Engineer: A tryptophan sits in a loop at this site, with arginines nearby. The target is an ASCH domain-containing protein from Mycobacteriales: MARLMSVALTTEAVRRRQKTVTRRVGWQMLRPGDQLTLCPKVRGRRRGEPLDRIVTVDVVSVRREPLSAITTSDVTAEGFPEMTPADFIDFFCSTHHSVSSDSEITRIQWTYPRLCRQCGCTEYSACVDPLFGPCAWRRTYADNTGICTSCPDTAP

The starting design is a helical minibinder: SFRREMREYMREAHELMREFAESDEENFEFFEEEIEDLFQDAYGDFEELGMTEEERREFESWTDEFWEEFDELEEEKRR

Predicted structure:
């Protein structure tokens, strides 16, 4: 079962599949091969508001490293392409209890599952047809997208 | 043990709540993320300890109460 993770400040970067790295103080039990379901917020929702699940991703790397080890490419992968590493470090430290640039944090990297170009399903959120069951891939493409069996193929 | 680890996590969570209460920062999402991260670590540790269903319900009851207190504090700060 995939663990839930809030990505409130980077929700749009996740929706655009641009965010592939996140830095957290905890999550040390996480291992490569685990799955995360990314949500705008897991908690703090209004009464009656359902949990919004954006996407389930596969964890490919988990490591402990100093916050100061962040690179320009990682800042972009975090969903903050306008920040320098120094900007990100200052921001992170200003918003986290007892964290300095030398503090060890957990760097988590993930990959996104293949996405249906037409309906937006993935292998973790397959379309379910009452007659034919869960969908599969009719076509796949090199850019990690495809067309699922529940969608019409415009080319016979 | 489950109860000892639970007490340690409860202590850490209340430290974060106190920090939030004293903070002038209005970006509440990062405090929420830190607390979520802490509770996920707790679940990981509890699963390794062989947490029972009764222990799971106890922890979740406590985290529900914790989040209610956090939400009330957040509302006070927004005013």
């Amino acid at each position: 079962m995939a663990r839930l993770m809030s990505v409130a400040l980077t929700t749009e970067a996740v929706r655009r599949r641009q965010k592939t790295v996140t830095r957290r103080v905890g999550w040390q039990m996480l291992r490569p091969g685990d799955q995360l379901t990314l949500c705008p917020k897991v908690r703090g929702r209004r009464r009656g508001e359902p949990l919004d699940r954006i996407v389930t991703v596969d964890v490919v790397s988990v490591r402990r490293e100093p916050l100061s080890a962040i690179t320009t490419s990682d800042v972009t992968a975090e969903g903050f392409p306008e920040m320098t590493p120094a900007d990100f470090i200052d921001f992170f430290c200003s918003t986290h209890h007892s964290v300095s640039s030398d503090s060890e944090i957990t760097r988590i990297q993930w990959t996104y599952p293949r996405l249906c170009r037409q309906c937006g399903c993935t292998e973790y959120s397959a379309c379910v047809d009452p007659l034919f069951g869960p969908c599969a891939w009719r076509r796949t493409y090199a850019d990690n997208t495809g067309i699922c069996t529940s969608c019409p193929d415009t080319a016979p | 043990s489950f109860r000892r680890e639970m007490r340690e996590y409860m202590r850490e969570a209340h430290e974060l709540m106190r920090e939030f209460a004293e903070s002038d920062e209005e970006n509440f999402e990062f405090f929420e993320e830190e607390i979520e991260d802490l509770f996920q670590d707790a679940y990981g540790d509890f699963e390794e300890l062989g947490m029972t269903e009764e222990e799971r319900r106890e922890f979740e009851s406590w985290t529900d109460e914790f989040w209610e207190e956090f939400d009330e504090l957040e509302e006070e700060k927004r005013r």

Analyst: Every structure and binding effect discussed here is computed rather than measured.

Engineer: What does the binder change D37E do?

Analyst: Predicted affinity falls. D37, on binder helix 2, forms a salt bridge with target R24 and hydrogen-bonds to target W27, resting against both. Glutamate keeps the charge but may reach too far, and the candidate has no reliable placement.

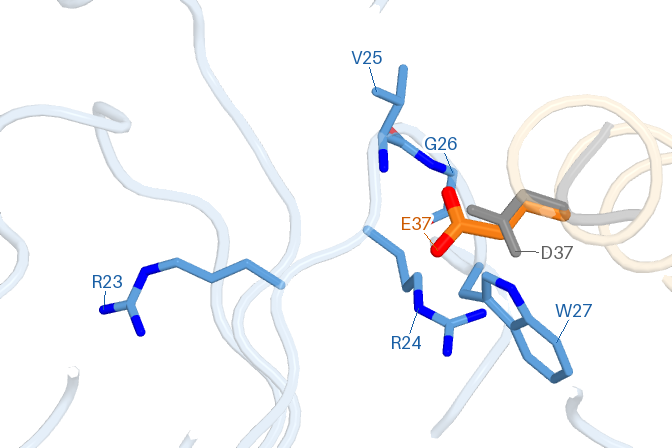
D37E overlaid on the lead's pose near target R24 and W27, with the old side chain gray, the new orange and the target blue. The close-ups each come from a single predicted structure, whose polar contacts are dashed; the text goes by what most predictions agree on, which may be fewer bonds.

Engineer: And E19Q+F30P+E36H+D37S?

Analyst: It is inferior by the score, with an uncertain pose. Besides D37, it replaces E19 and E36, which hydrogen-bond to target H97 and S6 respectively. Proline may also distort helix 2.

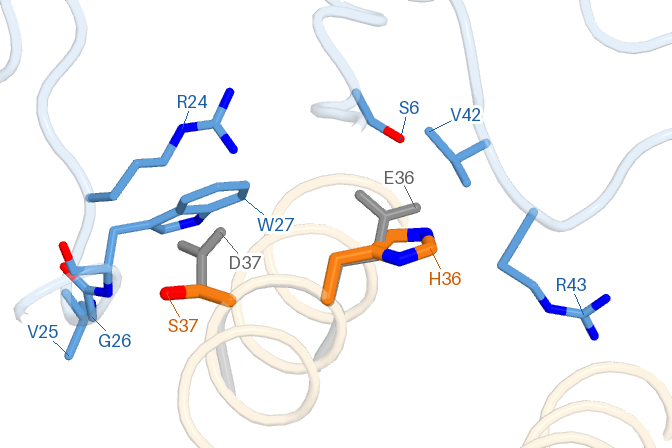
E36H and D37S overlaid near target S6, R24 and W27.

Engineer: How does E19Q+F30D+E33F fare?

Analyst: It is expected to reduce affinity. Binder F30 lies against target L9, F91 and T95, a largely nonpolar patch where charge seems ill-suited. Phenylalanine also cannot keep E33's salt bridge to target R24. No dependable pose separates these explanations.

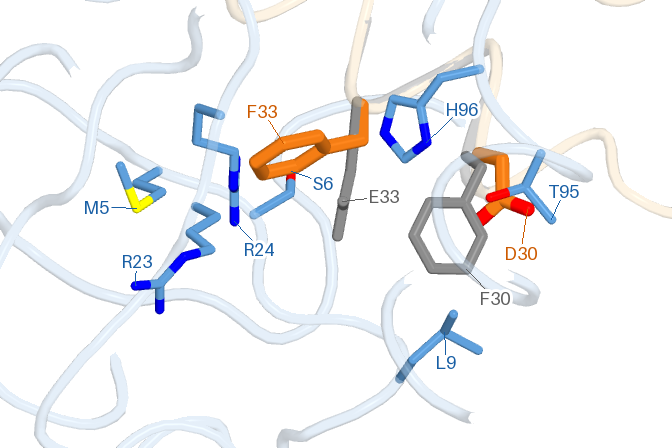
F30D and E33F overlaid near target L9, R24 and T95.

Engineer: What about E19R+F30L+E36R+E68D?

Analyst: Predicted affinity drops, and the placement is unresolved. Leucine keeps position 30 nonpolar, but two binder acids become arginines near an arginine-rich surface, so repulsion is plausible. E68, on helix 3, only grazes target R43 in the starting design.

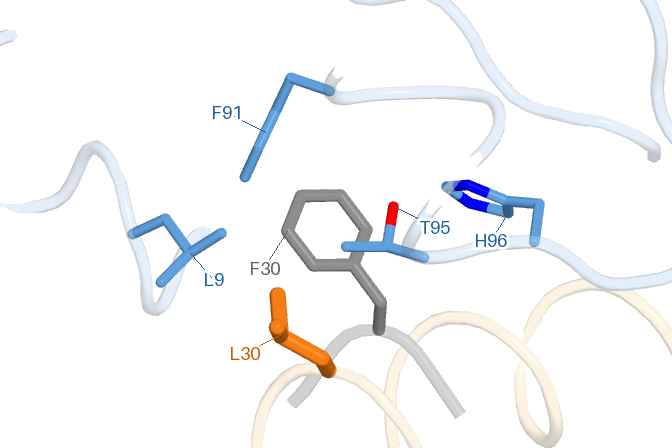
F30L with target L9, F91, T95 and H96.

Engineer: E33T alone?

Analyst: By the score, it is inferior. Threonine is short and neutral, so it cannot reproduce the salt bridge to target R24. That loss is the likely cause, though the new pose is uncertain.

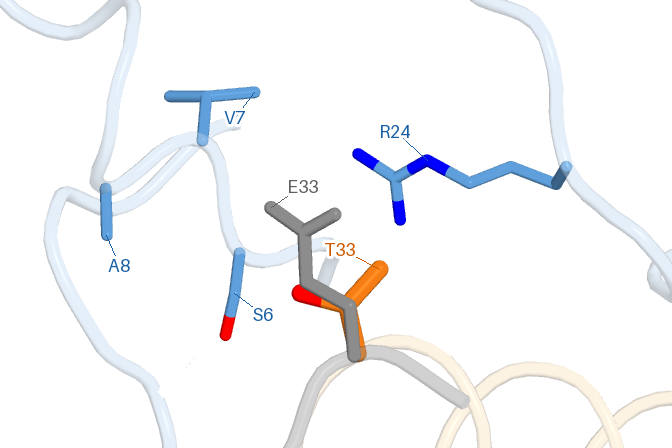
E33T with target S6, A8 and R24.

Engineer: What comes of E19Q+E33Q+E36M+Y43L?

Analyst: Predicted affinity falls. Three acids that contact target H97, R24 and S6 become neutral, while binder Y43 only brushes target R3 to begin with. Lost charge may matter, but no trustworthy pose emerges.

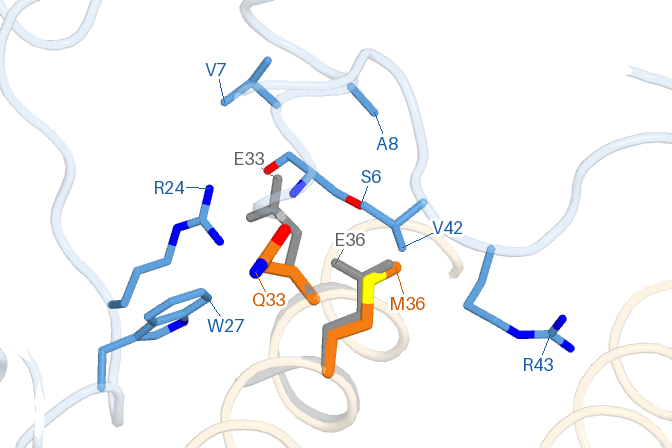
E33Q and E36M overlaid near target S6 and R24.

Engineer: And E19Q+F30L+E36K+E68L?

Analyst: This candidate is inferior by the score and cannot be placed reliably. It removes three acids and puts lysine where E36 hydrogen-bonds to target S6, probably a poor match for the basic surroundings.

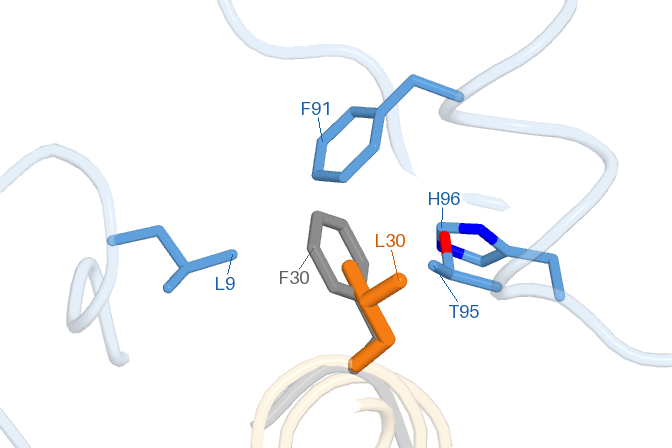
F30L overlaid near target L9, F91 and T95.

Engineer: How about E19A+E33F+E36D+Q40E?

Analyst: The set is expected to reduce affinity. It gives up side chains bonded to target H97 and R24, shortens the acid at target S6, and charges Q40, which rests against target W27. With the pose unsettled, no single change takes the blame.

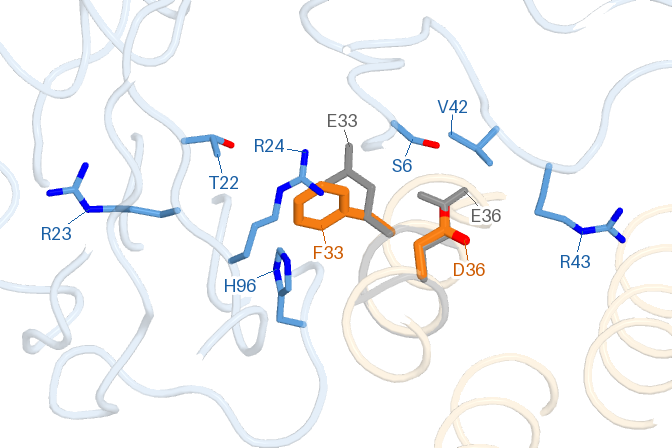
E33F and E36D overlaid near target S6, R24 and R43.

Engineer: What does E34L+Q40M+W67Q+E68D do?

Analyst: Predicted affinity is about level, so the starting design remains the current lead. There, binder E34 contacts target H96 and H97, Q40 meets target W27, and W67 lies against target R43. The new pose is doubtful, and the contacts do not explain the tie.

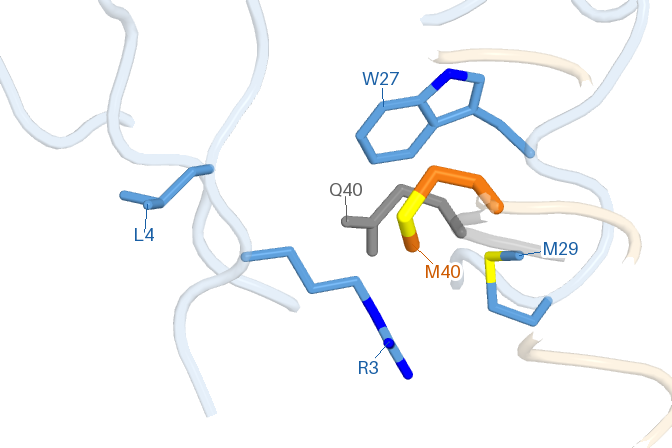
Q40M with target R3, L4, W27 and M29.

Engineer: And Q40L?

Analyst: Predicted affinity falls. Leucine replaces glutamine against target W27, with no reliable pose. Its branched shape may fit poorly, since methionine, also nonpolar but unbranched, appears in a candidate that holds level.

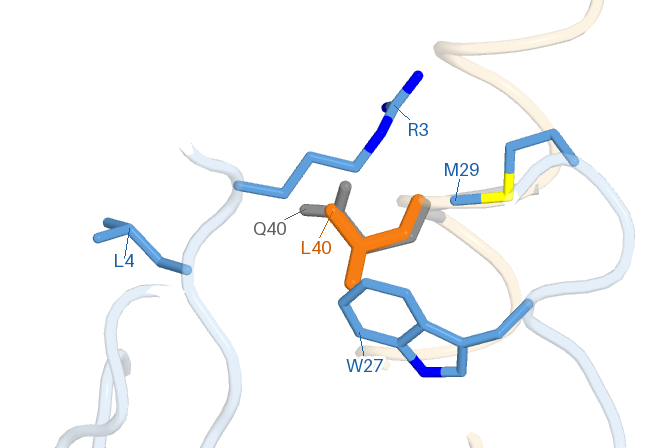
Q40L overlaid near target W27 and M29.

Engineer: What about E36D alone?

Analyst: It is superior by the score and becomes the current lead. In place of a hydrogen bond to target S6, the shorter acid nestles against S6 and V42 and bonds to V42's backbone. Binder E33 gains a bond to target A8's backbone, and E32 pairs with target R43, while E34 and D41 lose backbone bonds to target H97 and Q28. The shorter reach may let helix 2 settle better.

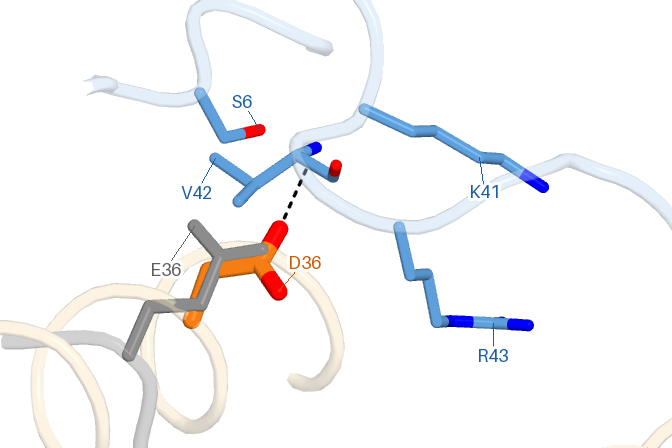
E36D with target S6, V42 and R43.

Engineer: From there, E19D+F30Y+Q40R?

Analyst: Predicted affinity falls sharply, and the placement is unclear. The changes shorten the acid at target H97, add a hydroxyl to the ring against target L9, T95 and H96, and put positive charge beside target W27. Any could contribute.

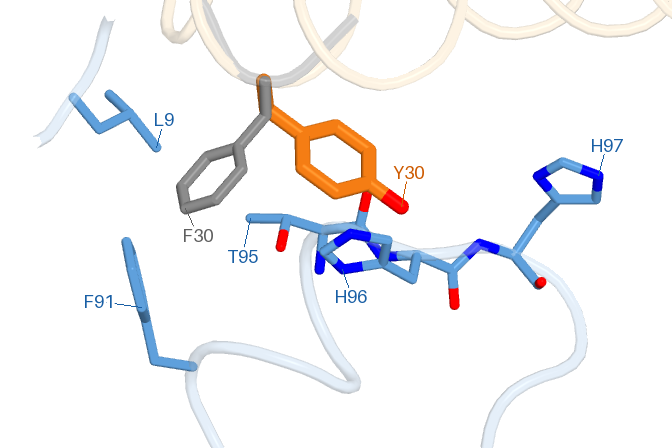
F30Y overlaid near target L9, T95 and H96.

Engineer: How does E33W fare?

Analyst: It is far inferior by the score. In the current lead, E33 pairs with target R24 and hydrogen-bonds to the backbone of target A8 and L9. A bulky, neutral ring probably cannot serve that polar niche, and no dependable pose appears.

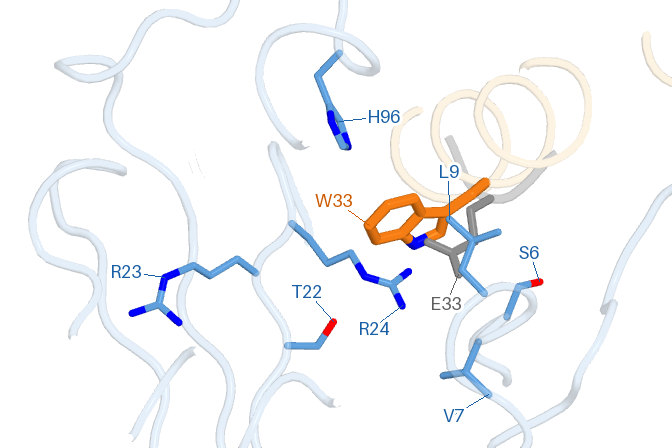
E33W with target S6, L9 and R24.

Engineer: And F30A+T63A+D71H+E75D?

Analyst: Predicted affinity rises greatly, making this the current lead. A30 still touches target L9 and T95 but leaves H96, and binder E33 now lies against target A8 and L9. On helix 3, H71 trades a salt bridge with target R43 for a bond to G44's backbone and contact with R46. D75 newly pairs with that R46, while position 63 stays out of steady contact.

Binder D36 shifts its backbone bond from target V42 to R43, and binder E32 and E47 lose salt bridges to target R43 and R3. Broader engagement of the arginine-rich loop may outweigh those losses, but no change is isolated.

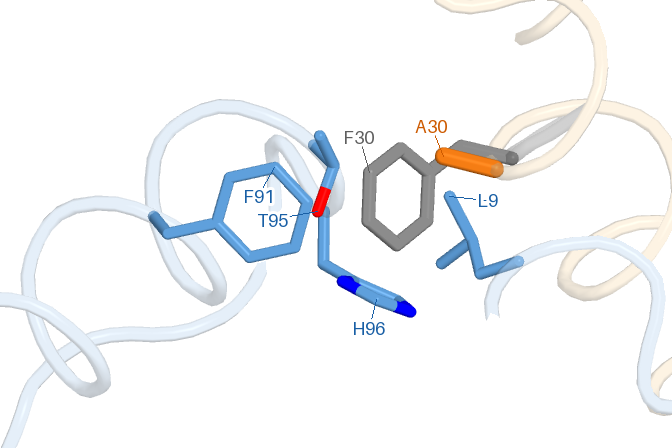
F30A with target L9, F91, T95 and H96.

Engineer: What about E19K+E33K+Q40K?

Analyst: It is expected to reduce affinity greatly. Lysines replace E19 against target H97, E33 at target R24, and Q40, which now hydrogen-bonds to target R43. Repulsion from the arginines is a reasonable inference, though the pose is unresolved.

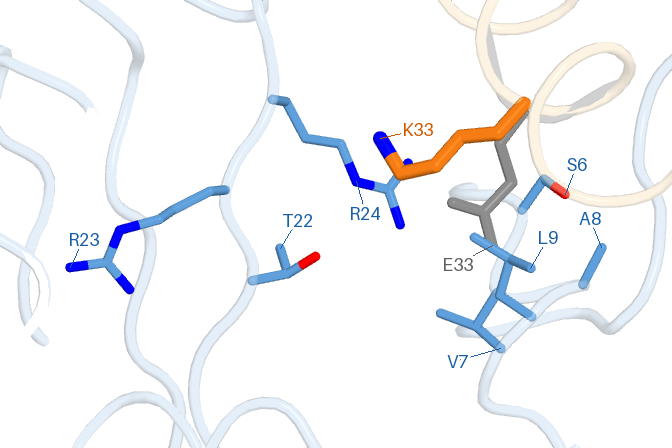
E33K overlaid near target A8, L9 and R24.

Engineer: And E12K+D45S+E68D?

Analyst: This candidate is superior by the score and becomes the current lead. D68 forms a salt bridge with target R47, where E68 has no steady contact, although binder W67 loses a bond to target R43's backbone. Binder positions 12 and 45 make no lasting contact before or after. The new pairing may help, but the changes share the result.

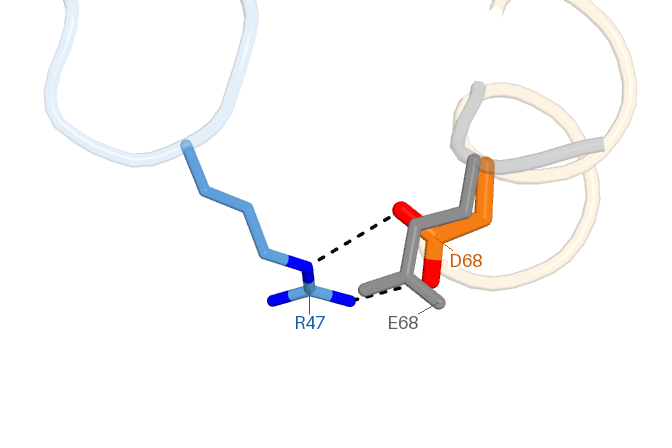
E68D with target R47.

Engineer: Which design is best overall?

Analyst: That one, carrying E12K+F30A+E36D+D45S+T63A+E68D+D71H+E75D. It is far superior to the start by the score, and its predicted interface is confident: SFRREMREYMRKAHELMREFAESDEENFEAFEEEIDDLFQDAYGSFEELGMTEEERREFESWADEFWDEFHELEDEKRR

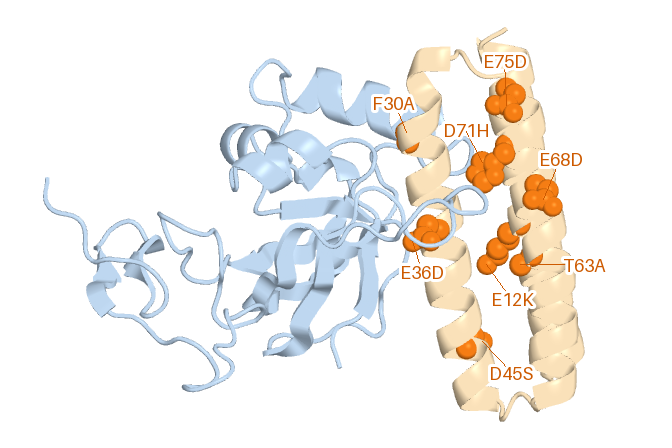
The whole final complex, with the target pale blue, the binder pale orange and side chains that differ from the start as orange spheres.

Engineer: What does this target want from a binder?

Analyst: The predictions favor acids of the right length on helix 2: glutamate at 33 for target R24 and the A8 and L9 backbone, aspartate at 37 for target R24 and W27, and aspartate at 36 for target S6 and R43. Single changes support all three. Glutamine at 40 suits target W27 and R43, and alanine suffices at 30 beside target T95.

On helix 3, with evidence only from grouped changes, they favor acids at 68 and 75 for target R47 and R46, and histidine at 71 for target G44 and R46. They disfavor replacing E33, lengthening D37, leucine at 40 and, less certainly, lysine or arginine at binder positions 19, 36 and 40.